The target is a DNA ligase D 3'-phosphoesterase domain-containing protein from Rubrobacteraceae.

Target sequence: MRRRSRRGATVRVPRFVVQEHYATSHHFDLRLERDGALVSWAVPKGMPEDPTKNRLAIRVDDHDLSHLIVEDGTPVEGVPGAVKKSIWDGGTYEAEEFGEDMVIVTFNGRRLKGKYSIFRAGKNWLVHKMKQGA

Starting minibinder sequence: QESRRERRAKRLVRRFQRRLLRALKRAKRRFKGNRRKLKRIGRRVFKRYLRFQKENIEPFDFLLAPDYNFDPELNDLLFTFIA

This is the structural model for those sequences.
């Protein structure tokens, strides 16, 4: 086994998850495995699927790694087919930048594929899906 | 009056973003193929944006509104420079 990176990578390619919640309000959480924890944002309207419109991201406290697989199948009253908490997407990612104000990653998920930027914009953050070949 | 001030701030933000976008387009042409220089320019432009927000936008809550996202073209080009 060969150690190559000093920037948080060790042996494994880091994982990500997007969790979907149906609590008081419908929302999503994005979590990126980094240095033994999950760097996390709430993404109220979900991840962008279109390079022309960014999504609000609210930085929240790091979560422990158990949250990569946490689900809650309890049905939600008044919302047929919805459960309290589910995994919307998951997989691995590669980081090109991972700083305090800016994260640039390539997702290799079931739904999320390609390059995204997650960056500070004032007191909150924005998530941008980048165009291919731009 | 509140609406007037907000509209003026929105115009200022859009004008600033267009200026940054033009600067990045010029840099892309001038330094085509020089990834290290383009990356350095991209990081410098990002820092200017953060300062602009702190100095001119943070008193207003409109950053949370969809209308005040980074210009999608600016976002794409800027983070292409940095990546």
């Amino acid at each position: 086994m060969r150690r190559r990176s000093r920037r948080g990578a060790t042996v494994r390619v880091p994982r990500f998850v997007v969790q979907e919640h149906y609590a008081t309000s419908h929302h999503f959480d994005l979590r990126l495995e980094r240095d033994g924890a999950l760097v996390s944002w709430a993404v109220p309207k979900g991840m962008p699927e279109d390079p022309t419109k960014n999504r609000l991201a609210i930085r929240v406290d790091d979560h422990d790694l158990s949250h990569l697989i946490v689900e809650d199948g309890t049905p939600v009253e008044g919302v047929p087919g919805a459960v309290k908490k589910s995994i919307w997407d998951g997989g691995t990612y590669e980081a090109e930048e991972f700083g305090e104000d800016m994260v640039i990653v390539t997702f290799n998920g079931r739904r999320l594929k390609g390059k995204y930027s997650i960056f500070r914009a004032g007191k909150n953050w924005l998530v941008h899906k980048m165009k291919q070949g731009a | 009056q509140e609406s007037r001030r907000e509209r003026r701030a929105k115009r200022l933000v859009r004008r600033f973003q267009r200026r940054l976008l033009r600067a990045l387009k010029r840099a892309k042409r001038r330094f085509k193929g020089n990834r290290r220089k383009l990356k350095r320019i991209g990081r410098r432009v990002f820092k200017r944006y953060l300062r602009f927000q702190k100095e001119n936008i943070e008193p207003f809550d409109f950053l949370l509104a969809p209308d005040y996202n980074f210009d999608p073209e600016l976002n794409d080009l800027l983070f292409t420079f940095i990546a």

All structures and binding outcomes described here are computed, not measured.

Round 1 applies R5E to the starting design, and computed binding is essentially unchanged. Binder position 5 lies in helix 1, where neither arginine nor glutamate keeps a steady contact with the target, which probably explains why reversing the charge matters so little. The starting design remains the incumbent.

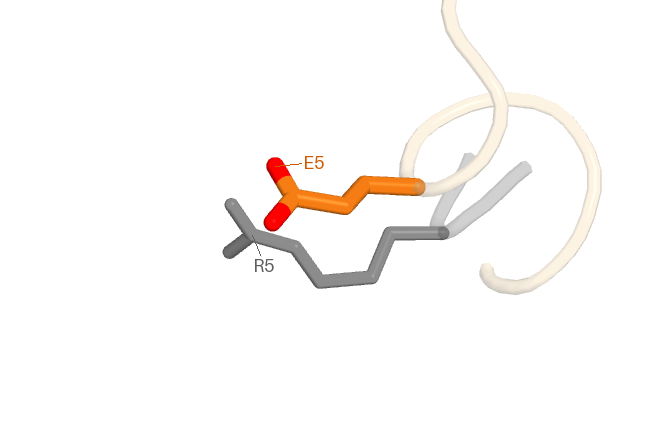
R5E, with the old side chain in gray and the new one in orange; target residues, blue in other close-ups, are too distant to be drawn. In every panel, a dashed line is a polar contact in that particular model; the text goes by what most predictions agree on, which may be fewer bonds.

Round 2 tests D61N, which gives a better predicted binder. The replacement removes a negative charge from a binder loop while preserving the side chain's size. Neither residue engages the target consistently in this comparison, so the contacts do not explain the gain. D61N is carried forward.

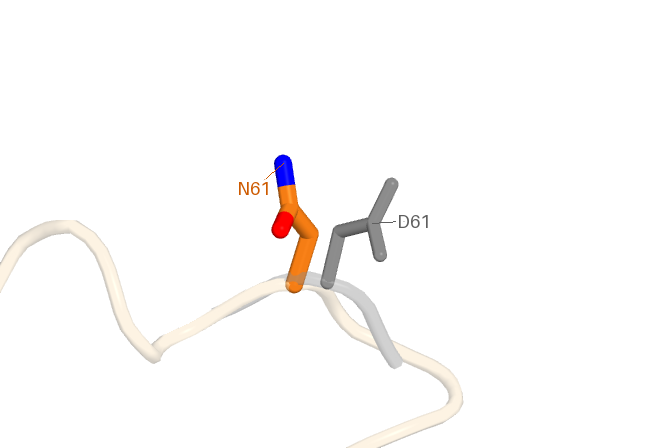
D61N, with no target residue near enough to be drawn.

In round 3, N75F leaves predicted binding about level with the incumbent. N75, in binder helix 3, rests against target F119 and H128, whereas phenylalanine meets only F119. An aromatic pairing may roughly compensate for the lost histidine contact. The replacement is not kept.

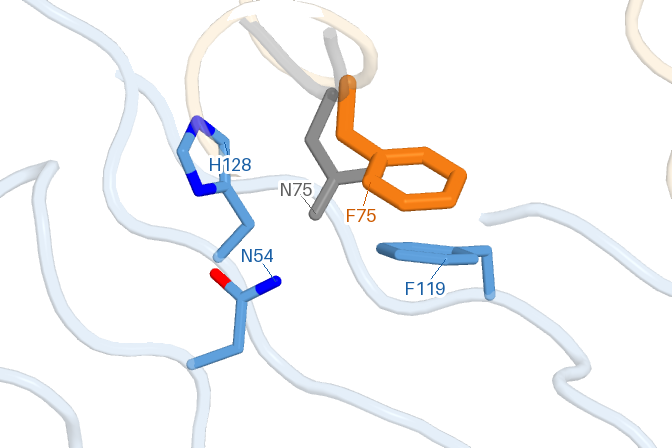
N75F beside target N54, F119 and H128.

Round 4 combines L63A/N75F/T80I, and computed binding goes down. Binder loop position 63 has no lasting target contact in either form, F75 again gives up target H128, and position 80 in helix 3 only grazes target M130 before and after. Since N75F alone is neutral, the cost probably comes from L63A, T80I or the combination. The incumbent stands.

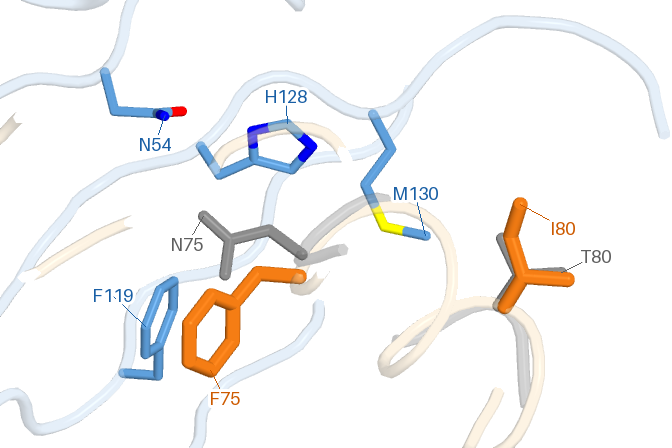
N75F and T80I with target N54, F119, H128 and M130.

R43G, in round 5, is disfavored by the calculation. R43 in binder helix 2 forms a salt bridge with target E97, which glycine cannot replace, and binder F70 also loses its contact with target L126. The missing charge pair is a likely cause, although glycine's tendency to destabilize helices may contribute. R43 is retained.

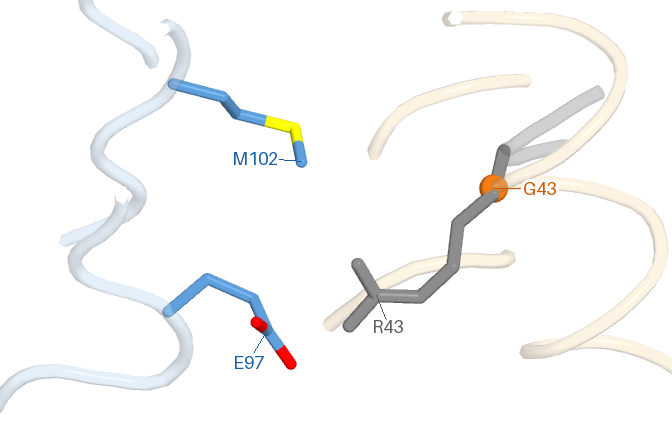
R43G near target E97 and M102.

Round 6 introduces F46Y, and the variant is predicted to bind worse. F46 in binder helix 2 lies against target D101, M102 and F119. Tyrosine keeps the M102 and F119 contacts and hydrogen-bonds to the target backbone at D101 and R120, while binder P66 gains contact with target R55. These additions apparently do not pay for accommodating the hydroxyl, perhaps because it must shed water to enter the site. Phenylalanine stays.

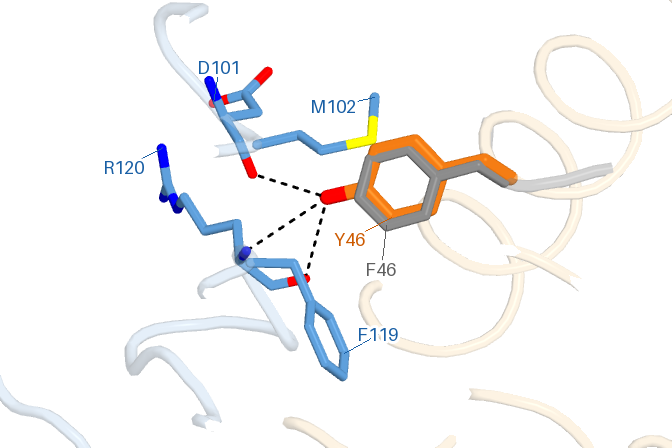
F46Y among target D101, M102, F119 and R120.

With Q53L/D76Y/T80Y in round 7, computed binding goes down sharply. In the incumbent, Q53 of helix 2 touches target A121 and hydrogen-bonds to the G122 backbone. Binder D76, in helix 3, lies against target H128 and K131, hydrogen-bonding to the former and to the backbone of the latter, while binder T80 merely brushes target M130. The variant cannot be placed reliably on the target and is dropped. Lost hydrogen bonds are a plausible cause, but no single replacement can be blamed.

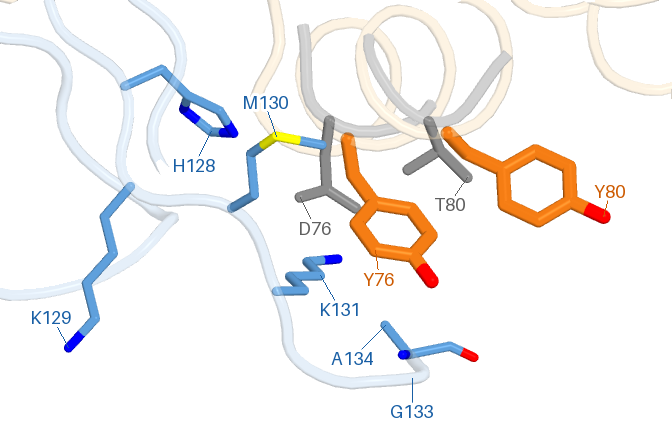
D76Y and T80Y, with the variant laid onto the incumbent's pose, near target H128, K129, M130 and K131.

Round 8 tests F70W/P72N/D76K, a far poorer predicted binder. The incumbent's loop residue F70 contacts target L126, its P72 in helix 3 contacts target T52, and its D76 holds target H128 and K131. The variant has no dependable binding pose, so its contacts are unknown. A lysine near target K131 could be repelled, but the other replacements may also matter. None is kept.

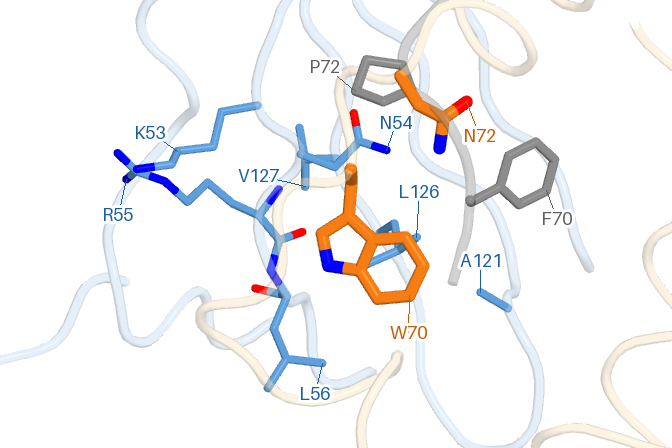
F70W and P72N, with the variant superimposed on the incumbent's pose, near target N54, R55, L56 and L126.

In round 9, Q53T is favored by the calculation. Like glutamine, threonine at this helix 2 position sits against target A121 and hydrogen-bonds to the G122 backbone. The contacts alone therefore do not explain the difference, though a shorter side chain may give up less freedom in making them. Q53T joins D61N in the incumbent.

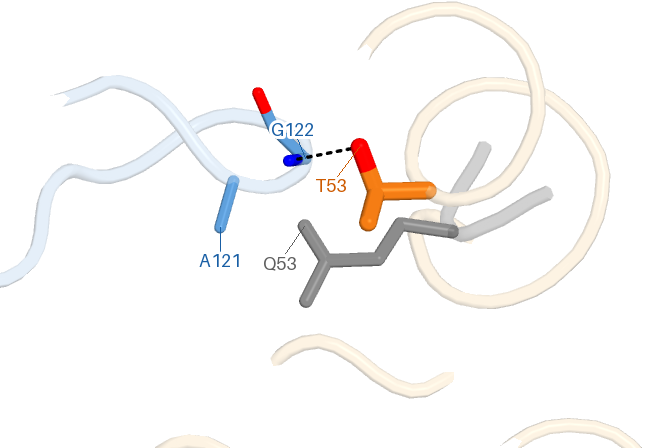
Q53T beside target A121 and G122.

Round 10 makes the replacement A83Q, and the design is predicted to bind much worse. The binder's C-terminal alanine lies against target E96 and I104. Glutamine instead reaches target M130 and hydrogen-bonds to the K131 backbone, and the pose shifts. Binder K39 trades its salt bridge with target E97 for one with E96, which binder R43 also engages. Binder F46 loses target D101, and binder F70 gains target F119 as binder Y49 loses it. The longer side chain seems incompatible with the previous arrangement, and A83 stays.

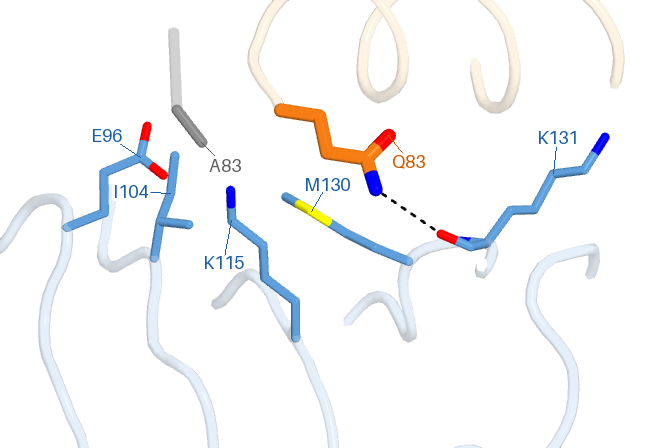
A83Q with target E96, I104, K115, M130 and K131.

G42A, in round 11, yields a poorer predicted binder. Neither residue at this helix 2 position holds a target contact, and the only contact change is a new hydrogen bond from binder N69 to the backbone of target N54. Alanine usually stabilizes a helix relative to glycine, and the contacts leave the decline unexplained. G42 is retained.

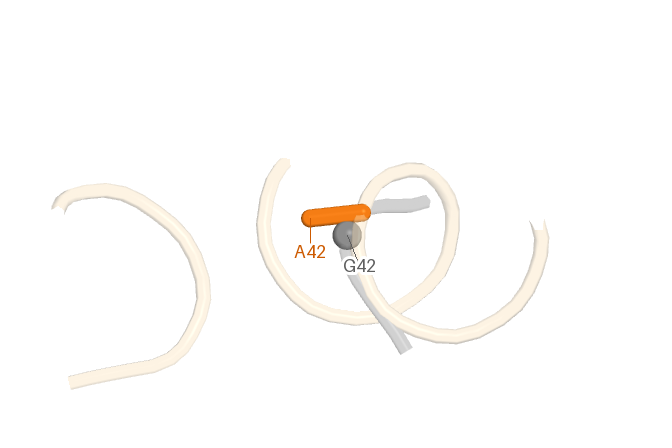
G42A, with no target residue within drawing range.

Round 12 tries E2D, and the calculation shows no clear preference. The replacement shortens an acidic side chain in binder helix 1, with no persistent target contact before or after. As at position 5, the interface appears indifferent, and the incumbent is unchanged.

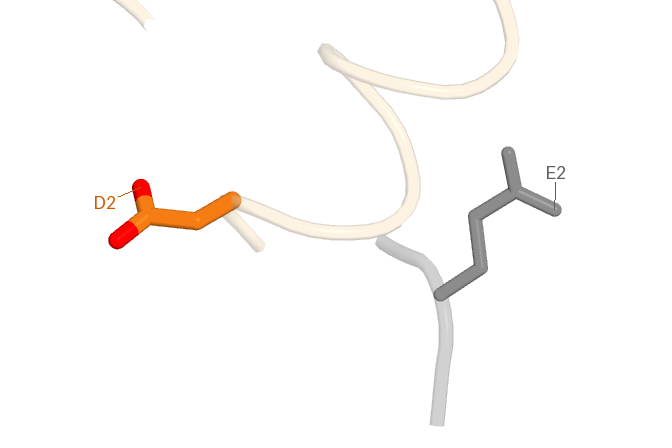
E2D, with the old binder laid onto the new pose and no target residue close enough to show.

In round 13, I82L lowers computed binding. I82 in binder helix 3 fits against target E97, M102 and I104, while leucine reaches only M102. Elsewhere, binder F70 loses target A121, and binder N69 gains a hydrogen bond to the backbone of target N54. Because the two side chains are isomers, the result suggests that branching matters on this strand surface. Isoleucine stays.

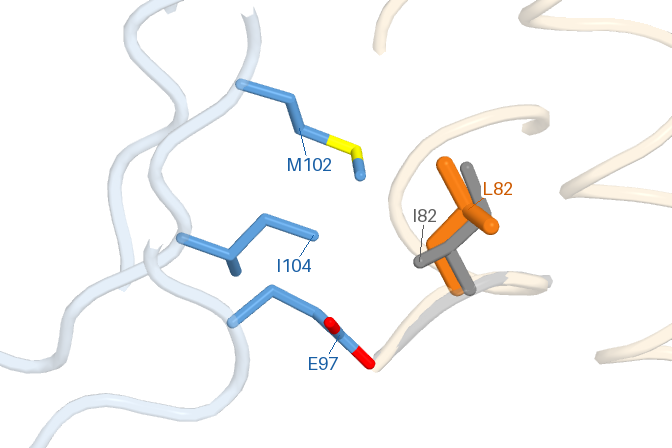
I82L with target E97, M102 and I104.

Round 14 combines R48E/T53V/P72Y and is strongly disfavored by the calculation. Binder position 48, in helix 2, has no stable target contact with either charge. V53 still touches target A121 but lacks threonine's hydroxyl, and the hydrogen bond to target G122 disappears. Y72 contacts target T52 as proline does. The lost bond, the loss of proline's rigidity and the charge reversal could each contribute, and all three replacements are discarded.

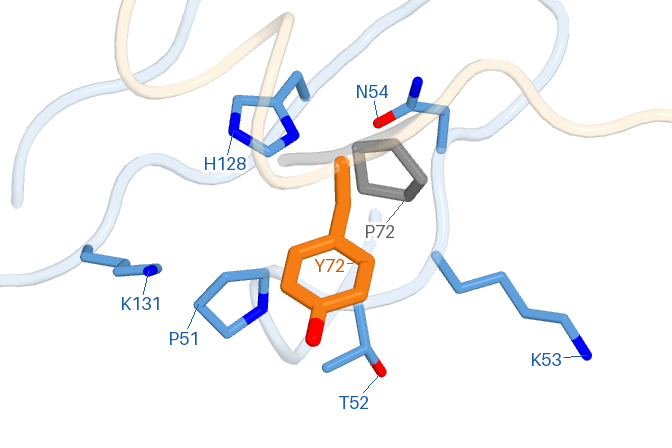
P72Y near target P51, T52, K53 and N54.

Round 15 tests A83F, and computed binding falls steeply. The ring at the binder's C terminus keeps alanine's contacts with target E96 and I104 and adds K115 and M130. However, binder K39 switches its salt bridge from target E97 to E96, and binder I82 loses target E97. Glutamine causes the same K39 switch, suggesting that bulk here, polar or aromatic, disturbs the neighboring interface. Alanine is kept.

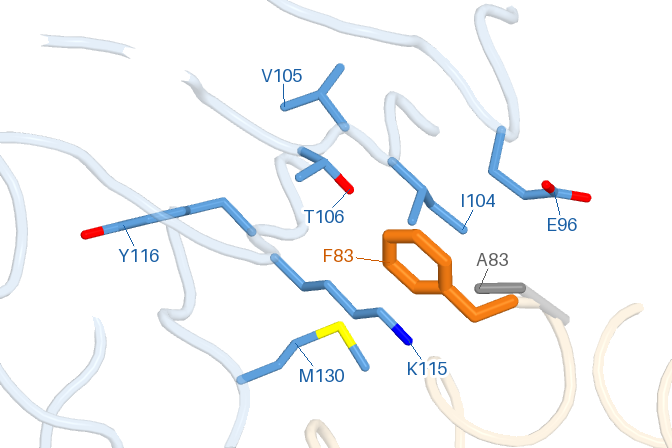
A83F among target E96, I104, K115 and M130.

D76S, in round 16, produces a much poorer predicted binder. Serine is shorter than aspartate and uncharged, and probably cannot reproduce its hydrogen bonds to target H128 and the K131 backbone. No trustworthy pose emerges. This single replacement isolates the importance of D76, which stays, and suggests that its removal could account for much of the decline in rounds 7 and 8.

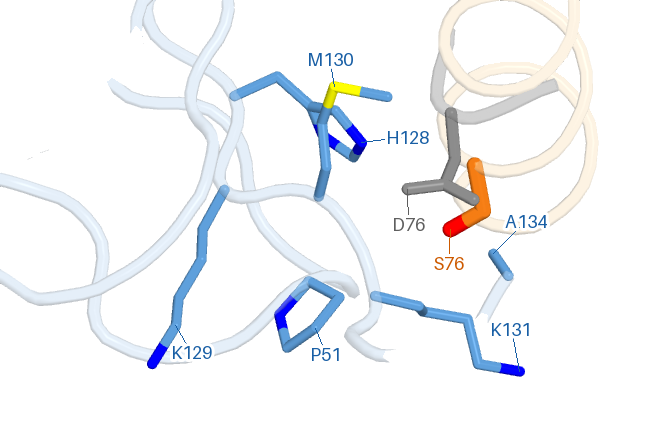
D76S, with the variant laid onto the incumbent's pose, near target H128, K129, M130 and K131.

Round 17 introduces Y68F/N69D/N75F, and the design is predicted to bind better. In the binder loop, position 68 has no steady target contact in either form, and D69 loses asparagine's faint touch on target N54. F75 keeps target F119 but gives up the H128 contact and a hydrogen bond to target N54. Elsewhere, binder Y49 moves from target F119 to A121, binder P66 gains target L126, and binder P72 gains target N54. The benefit may come from this repacking, but cannot be assigned to one replacement; N75F alone is neutral on an earlier incumbent. All three are carried forward.

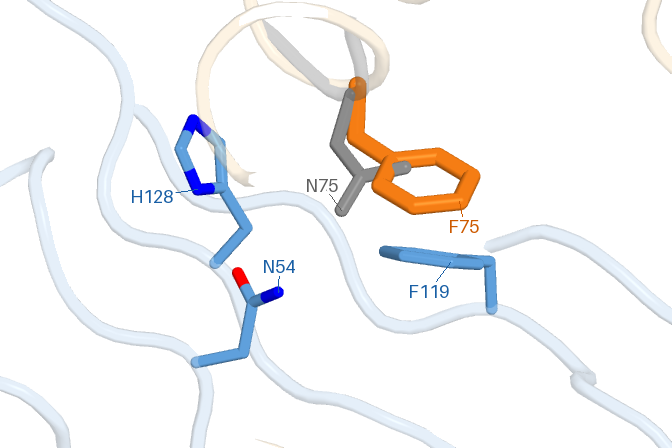
N75F with target N54, F119 and H128.

In round 18, L50R makes computed binding go down. L50 in binder helix 2 rests against target D101 and R120. Arginine forms a salt bridge with D101 and hydrogen-bonds to the target's G122 backbone, but also brings its positive charge close to R120. Binder P66 meanwhile loses target L56 and L126. Repulsion and lost loop packing plausibly outweigh the new bonds, and leucine is retained.

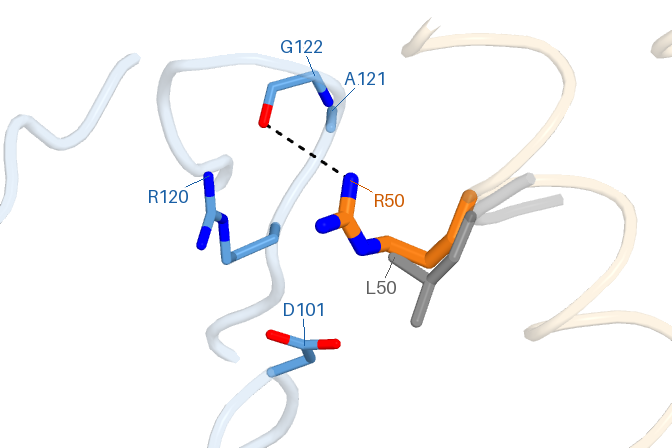
L50R beside target D101, R120, A121 and G122.

The best design overall is the incumbent from round 17. It carries Q53T/D61N/Y68F/N69D/N75F, has a confidently modelled interface and is predicted to bind far better than the starting design.

Final sequence: QESRRERRAKRLVRRFQRRLLRALKRAKRRFKGNRRKLKRIGRRVFKRYLRFTKENIEPFNFLLAPDFDFDPELFDLLFTFIA

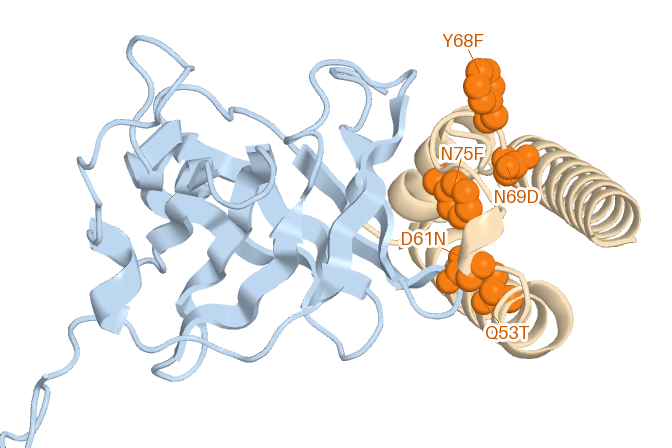
The whole final complex, with the target in pale blue, the binder in pale orange and the side chains of Q53T/D61N/Y68F/N69D/N75F as orange spheres.

Against this target, the predictions favor a closely fitted hydrophobic patch supported by specific polar contacts. Binder F46, F75, F79 and I82 together cover the target strand residues M102, I104 and F119. Phenylalanine is preferred to tyrosine at 46 and isoleucine to leucine at 82, while position 75 accepts asparagine or phenylalanine. F79, which also reaches target S117 and M130, is never varied, so its role is inferred from contacts alone. Position 83, against target I104, is best left as a small alanine.

Among the polar contacts, the calculation most strongly favors keeping aspartate at binder position 76, bonded to target H128 and the K131 backbone. It also favors arginine at 43, which joins binder K39 in pairing with target E97, and threonine at 53 against target A121 and G122. Uncharged leucine suits position 50, next to the opposite charges of target D101 and R120. In the binder loop, asparagine is preferred to aspartate at 61 and hydrogen-bonds to the backbone of target K123 in the final model, while binder P66 and F70 cover target L126. Binder F68 and D69 are supported only as a set with F75.

The predictions argue against replacing D76, enlarging A83 or G42, removing the R43 side chain, or placing a positive charge beside target R120, and the replacements tried in helix 1 offer no gain. Added contacts are an unreliable guide: F46Y, L50R, A83Q and A83F each make new ones, and each is predicted to bind worse.